The target is the glutaredoxin-like protein NrdH from Microbacterium.

Target sequence: MSLPSHLTAPPSGDITVWTKPSCVQCTAVKRRLTEAGVPFTERDLTAEEHESDLEYFRKLGYRSAPITAHGAVAVPGFVPAEIDRIIAAWRAEKDAEVGA

Starting nanobody binder, numbered sequentially along the chain: QVQLQESGGGLVQAGGSLRLSCAASGNISSINFVGWYRQAPGKEREFVAGIVGDDTDYADSVKGRFTISRDNAKNTVYLQMNSLKPEDTAVYYCAASDSDDLDDYWGQGTQVTVSS

The structures and binding effects described here, however plausible, are computed predictions and have not been measured.

## Mutant 1: Phe33Leu and Ala96Pro

For the mutant with Phe33Leu in CDR1 and Ala96Pro in CDR3, predicted affinity falls relative to the starting design, which remains the template (the best design so far). Leucine removes an aromatic ring and proline restricts the backbone, but neither design docks reliably, so no contact explains the decline.

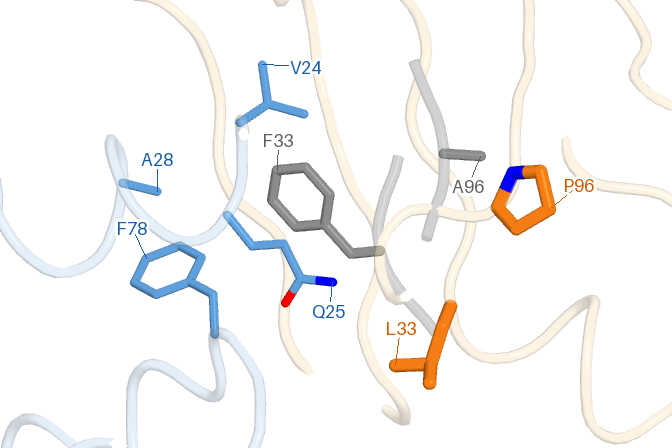
Phe33Leu and Ala96Pro, with old side chains in gray, new ones in orange, and target Val24, Gln25, Ala28 and Phe78 in blue. Here and below, any dashes link polar atoms that lie close in one sampled model; the text follows the consensus of the predictions, so the two can differ.

## Mutant 2: Val52Tyr and Asp101Gly

With Val52Tyr in CDR2 and Asp101Gly in CDR3, predicted affinity roughly matches the template's. The binder's placement is still uncertain, and the two mutations could be neutral or could offset each other. The pair is set aside.

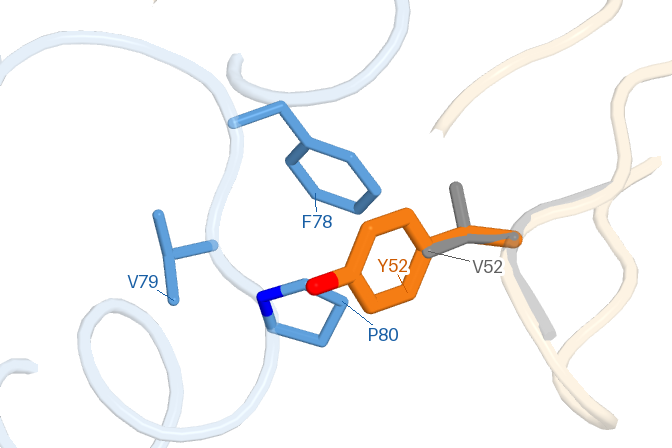
Val52Tyr near target Phe78, Val79 and Pro80, with the old binder laid onto the new pose.

## Mutant 3: Asp104Glu

The mutation is Asp104Glu in CDR3, and binding is predicted to weaken relative to the template. Glutamate keeps the charge and adds a methylene, so length may matter here, although there is no dependable complex to inspect. Aspartate stays.

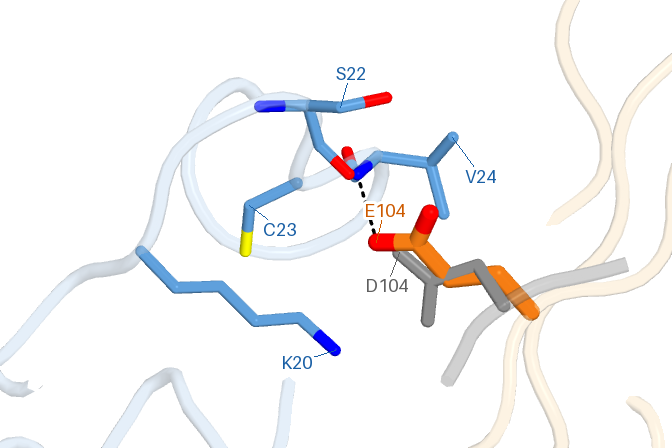
Asp104Glu with target Lys20, Ser22, Cys23 and Val24.

## Mutant 4: Leu102Glu

For the Leu102Glu mutant in CDR3, predicted affinity rises above the template's. A well-defined complex now appears, in which Glu102 lies against target Arg63 and Ser64 while its backbone hydrogen-bonds to target Lys20. These polar, positively charged loops plausibly make poor surroundings for a greasy leucine. This mutant becomes the template.

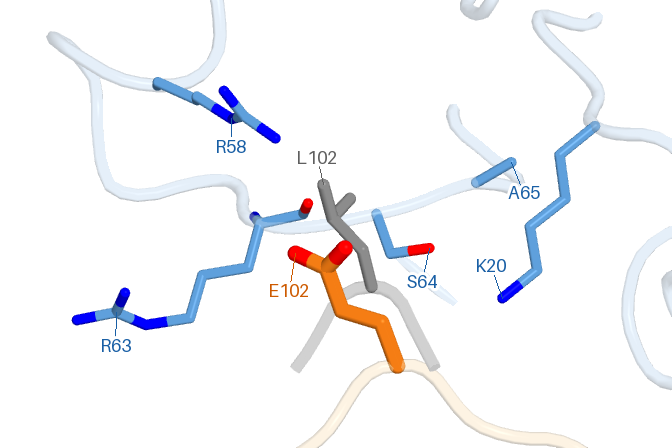
Leu102Glu with target Lys20, Arg58, Arg63, Ser64 and Ala65.

## Mutant 5: Ala95Leu

With Ala95Leu in the binder's CDR3, computed affinity decreases relative to the template. Either side chain touches target Val24, but the binder shifts, perhaps to accommodate the extra bulk. Framework Tyr37 loses its hydrogen bond to the target's Val24 backbone and its packing against Val24 and Thr27. New contacts from binder Asn32, Val52 and Asp55 to target Gln25, Pro80 and Ala81, respectively, apparently do not compensate. Alanine stays.

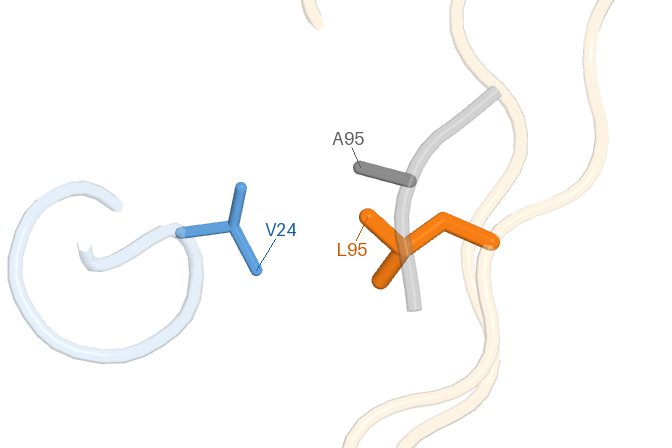
Ala95Leu beside target Val24.

## Mutant 6: Asp104Trp

The mutation is Asp104Trp, and predicted binding is much weaker than the template's. Asp104 rests against target Val24 and hydrogen-bonds to its backbone; with tryptophan, the binder can no longer be placed reliably. The indole cannot accept a hydrogen bond as a carboxylate does, and it is probably too large. The mutation is dropped.

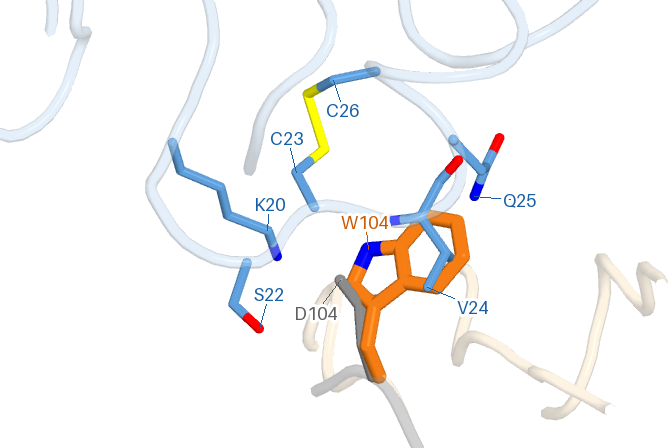
Asp104Trp laid onto the template's pose, with target Lys20 and Ser22 through Cys26.

## Mutant 7: Val52Ile and Asp57Gln

For the CDR2 mutant combining Val52Ile and Asp57Gln, predicted affinity falls far below the template's. In the template, Val52 grazes target Phe78 and Pro80, while Asp57 forms salt bridges with Arg31 and Arg32 on a target helix and leans on Phe78. The mutant has no settled binding mode. Lost charge pairing is a likely contributor, but this comparison cannot separate the mutations. Neither is kept.

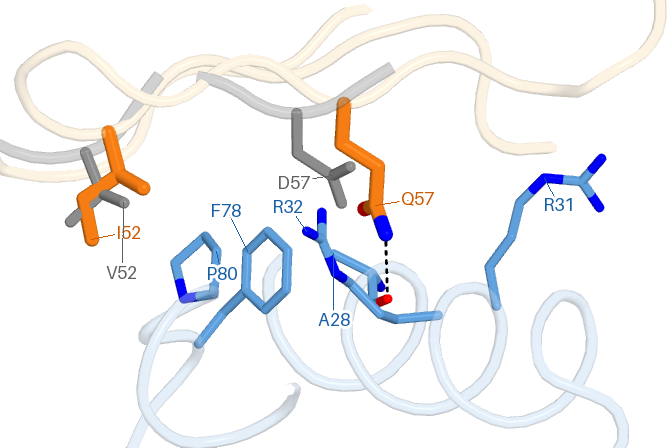
Val52Ile and Asp57Gln with target Ala28, Arg31, Arg32, Phe78 and Pro80.

## Mutant 8: Glu102Gly

With Glu102Gly on the binder, expected affinity is about level with the template's. Packing against target Arg63 and Ser64 disappears, but the hydrogen bond from the binder's backbone to target Lys20 survives. The earlier gain may therefore owe more to removing leucine than to adding glutamate. The template retains Glu102.

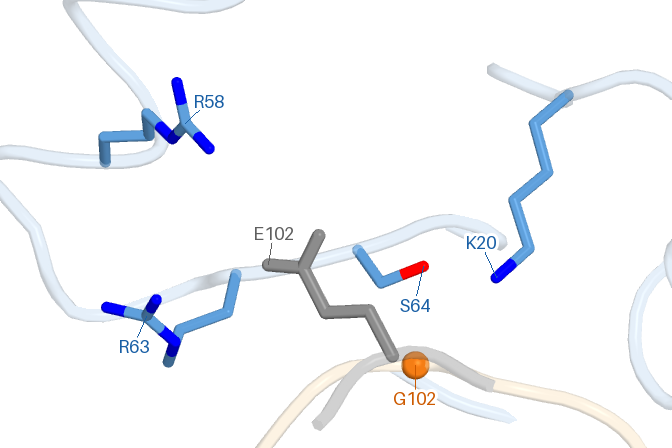
Glu102Gly with target Lys20, Arg58, Arg63 and Ser64.

## Mutant 9: Asp57Gln

The mutation is Asp57Gln alone, and modelled binding weakens relative to the template. Neutral glutamine cannot form aspartate's salt bridges with target Arg31 and Arg32, and the docking again becomes uncertain. The decline is smaller than in mutant 7, suggesting that Val52Ile adds to the cost there. The template is unchanged.

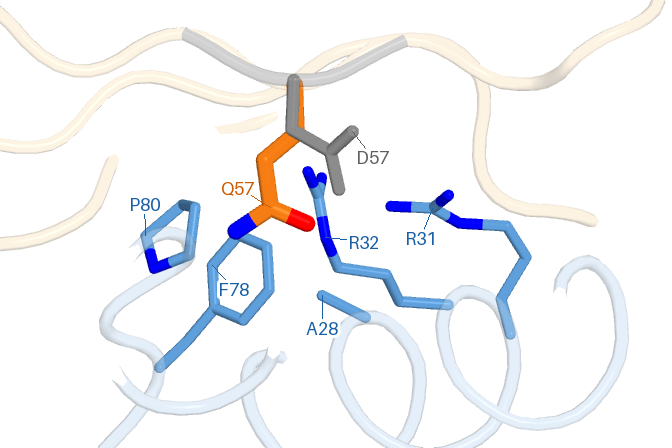
Asp57Gln laid onto the template's pose, near target Arg31, Arg32 and Phe78.

## Mutant 10: Asp57Trp

For the Asp57Trp mutant, predicted affinity drops steeply from the template's. An aromatic ring could in principle stack on target Phe78 or the nearby arginines, but no convincing complex emerges. Bulk seems a poor substitute for negative charge here, and the mutation is discarded.

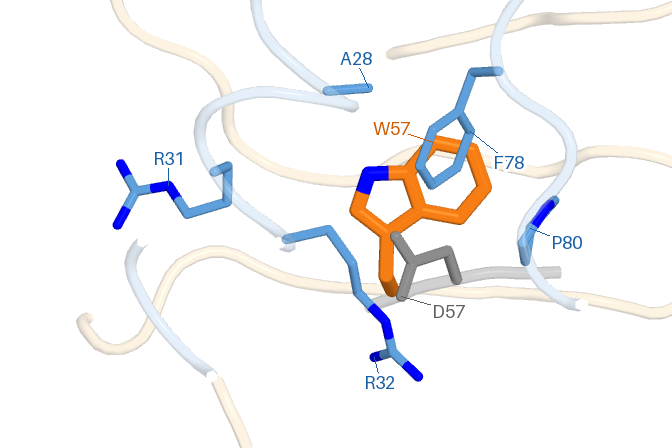
Asp57Trp with target Ala28, Arg31, Arg32, Phe78 and Pro80.

## Mutant 11: Asp57Asn

With Asp57Asn on the binder, computed affinity decreases greatly relative to the template, and the binding mode is again unresolved. Asparagine has nearly the shape of aspartate without its charge, making this the clearest sign that pairing with the target's arginines matters. Asp57 stays.

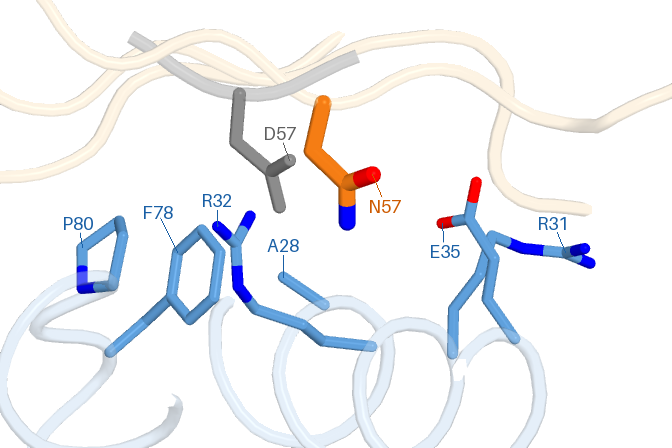
Asp57Asn near target Arg31, Arg32, Glu35 and Phe78.

## Mutant 12: Asp101Gly

The mutation is Asp101Gly in CDR3, and predicted binding improves on the template's. Asp101 has no lasting target contact, whereas the Gly101 backbone hydrogen-bonds to target Lys20 and Ser64. Binder Glu102 gains a salt bridge with target Arg63, Asp104 gains one with target Lys20, and Val52 settles against target Pro80.

Glycine's flexibility may let the loop bring its other acids to their partners. The same mutation accompanies no net gain in mutant 2, but there it comes with Tyr52 and Leu102. This time it joins the template.

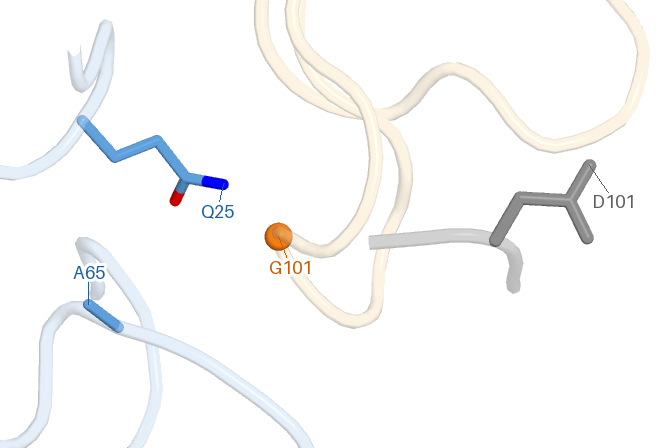
Asp101Gly with target Gln25 and Ala65, the old binder laid onto the new pose.

## Mutant 13: Asp104Phe

For the Asp104Phe mutant, predicted affinity falls sharply relative to the template. Asp104 now pairs with target Lys20 as well as hydrogen-bonding to the target's Val24 backbone. Phenylalanine can do neither, which probably explains why the complex loses definition. The mutation is not kept.

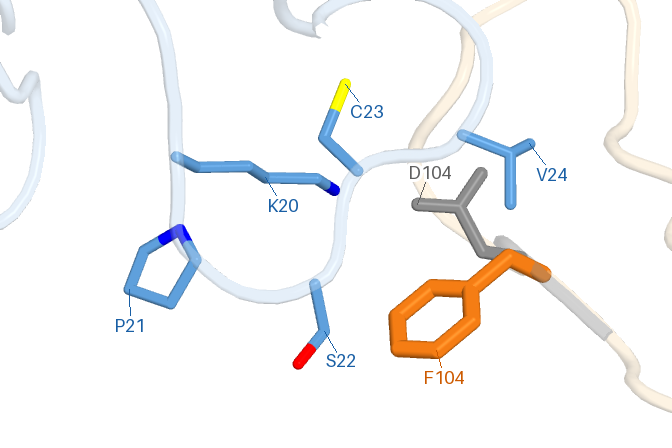
Asp104Phe with target Lys20 through Val24.

## Mutant 14: Asp98Ser and Asp103Ser

With Asp98Ser and Asp103Ser in CDR3, modelled affinity approximately matches the template's. The hydrogen bond from the Asp98 backbone to target Gln25 gives way to a glancing contact, and binder position 103 has no stable partner before or after. These acids, neither of which forms a salt bridge with the target, appear dispensable. The template stays as it is.

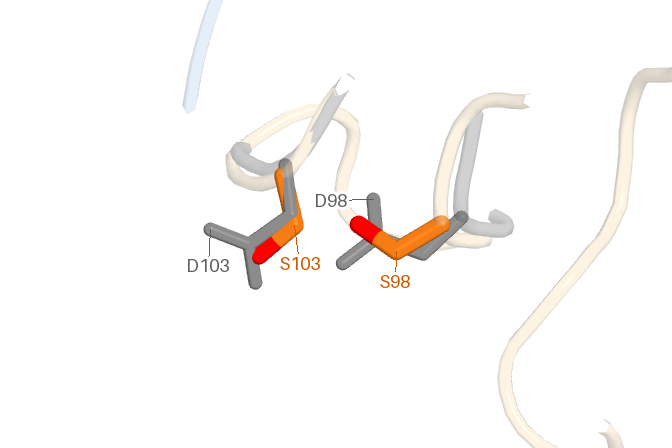
Asp98Ser and Asp103Ser, with no target residue close enough to draw.

## Mutant 15: Asp57Gln with Gly101 in place

The mutation is again Asp57Gln, and binding is predicted to weaken relative to the current template. This time the complex is interpretable: Gln57 still lies against target Phe78 and hydrogen-bonds to the target's Ala28 backbone, but its salt bridges are gone.

Elsewhere, binder Asp55 pairs with target Arg32, binder Asn32 bonds to the target's Phe78 backbone, and binder Phe47 trades target Ala28 for Thr27. Binder Tyr37 loses its packing against target Thr27, and binder Asp60 its hydrogen bond to target Glu35. The rearrangement seems unable to replace Asp57, which stays.

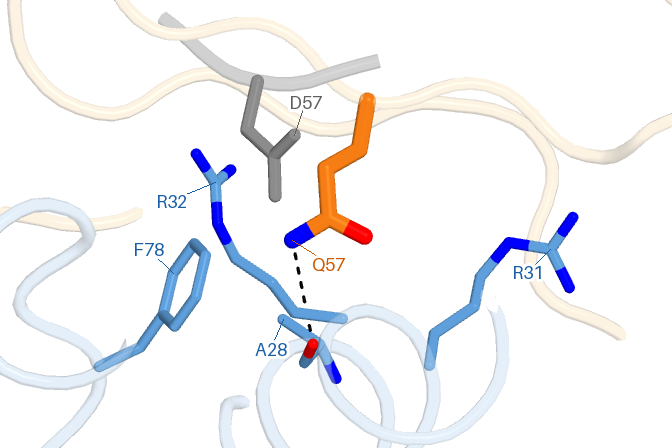
Asp57Gln with target Ala28, Arg31, Arg32 and Phe78.

## Mutant 16: Ala96Val

For the Ala96Val mutant in CDR3, predicted affinity rises relative to the template. Both side chains only brush target Val24. Neighbouring binder Ser97 now packs against that valine, while binder Glu102 loses its salt bridge with target Arg63. This exchange does not clearly explain the gain, though a branched side chain may steady the base of the loop. Val96 is carried forward.

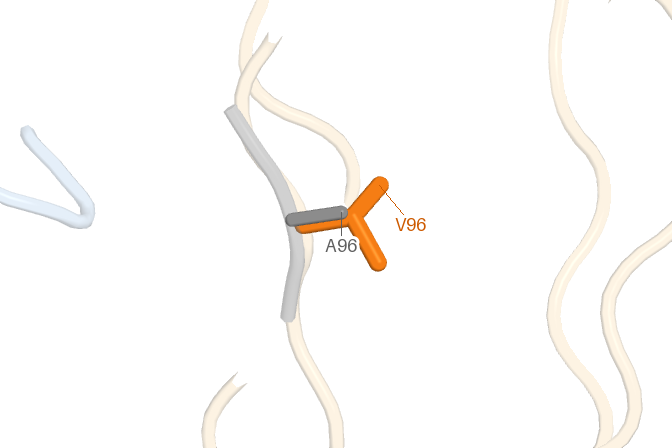
Ala96Val, with no target residue near enough to show.

## Mutant 17: Asp54Gly and Tyr105Arg

With Asp54Gly in CDR2 and Tyr105Arg in CDR3, expected affinity increases over the template's. Binder position 54 has no persistent target contact in either form, and position 105 only skims target Val24. The salt bridge between binder Glu102 and target Arg63 returns, suggesting an indirect effect that cannot be assigned to either mutation alone. Both enter the template.

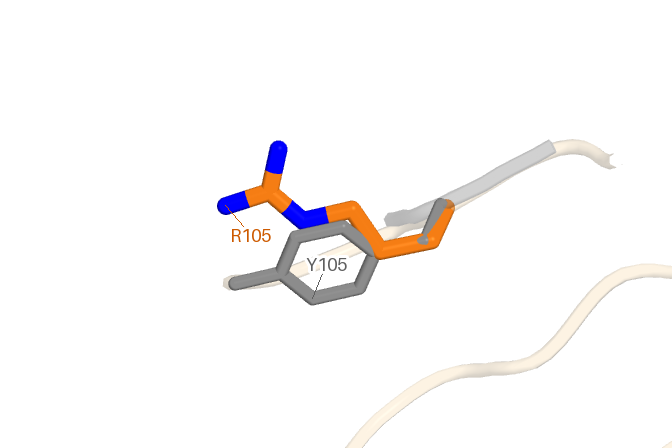
Tyr105Arg, with no target residue within drawing range.

## Mutant 18: Asp104Gly

The mutation is Asp104Gly, and predicted binding weakens greatly relative to the template. Glycine loses the salt bridge with target Lys20 and the hydrogen bond to target Val24, which it hardly reaches. Packing is also lost between binder Ser97 and target Val24 and Gln25, and between binder Glu102 and target Arg63. Since a tiny residue fares poorly too, crowding alone is unlikely to explain this position's sensitivity. Aspartate is retained.

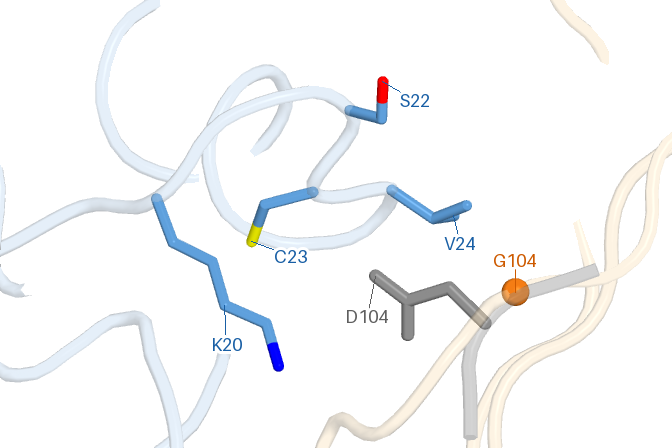
Asp104Gly with target Lys20, Ser22, Cys23 and Val24.

## The resulting design

The best design overall is mutant 17, which carries Asp54Gly, Ala96Val, Asp101Gly, Leu102Glu and Tyr105Arg. It is predicted to bind far better than the starting nanobody, with a confidently modelled interface.

Final sequence: QVQLQESGGGLVQAGGSLRLSCAASGNISSINFVGWYRQAPGKEREFVAGIVGGDTDYADSVKGRFTISRDNAKNTVYLQMNSLKPEDTAVYYCAVSDSDGEDDRWGQGTQVTVSS

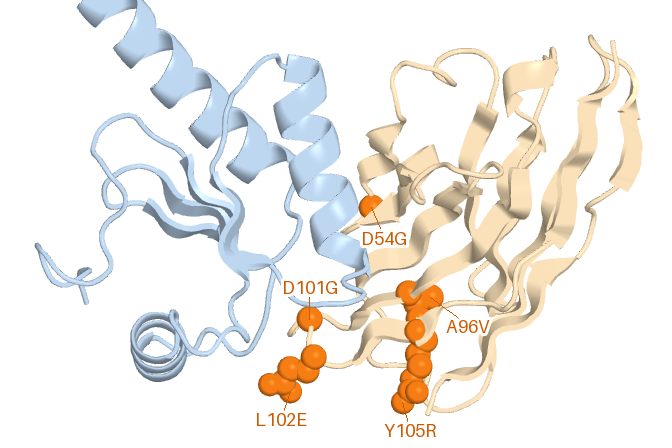
The whole final complex, with the target pale blue, the binder pale orange and side chains that differ from the start as orange spheres.

## What NrdH wants from a binder

The predictions favor precisely placed acids facing the target's basic residues. Binder Asp57 pairs with target Arg31 and Arg32, and every neutral replacement tried fares worse. Binder Asp104 joins target Lys20 to the Val24 backbone and seems to need a short carboxylate, since even glutamate scores lower in the starting design. Binder Glu102 reaches target Arg63 but appears more forgiving: on an earlier template, glycine serves about as well, while leucine does worse.

The models also favor close packing around target Val24, supplied by the binder's aromatic Phe33, Tyr37 and Trp106 and its small Ala95 and Ser97. Tyr37 and Trp106, both framework residues, also hydrogen-bond to the target's backbone. Binder Phe47 covers target Ala28 and Arg31, and binder Val52 meets target Phe78 and Pro80. Of these packing positions, only 95 is tested alone, so the others' roles rest mainly on the modelled structure.

Within CDR3, the predictions favor valine at 96 and a flexible glycine at 101, whose backbone reaches target Lys20 and Ser64. They argue against enlarging Ala95, restoring leucine at 102, removing the charge at 57 or replacing Asp104.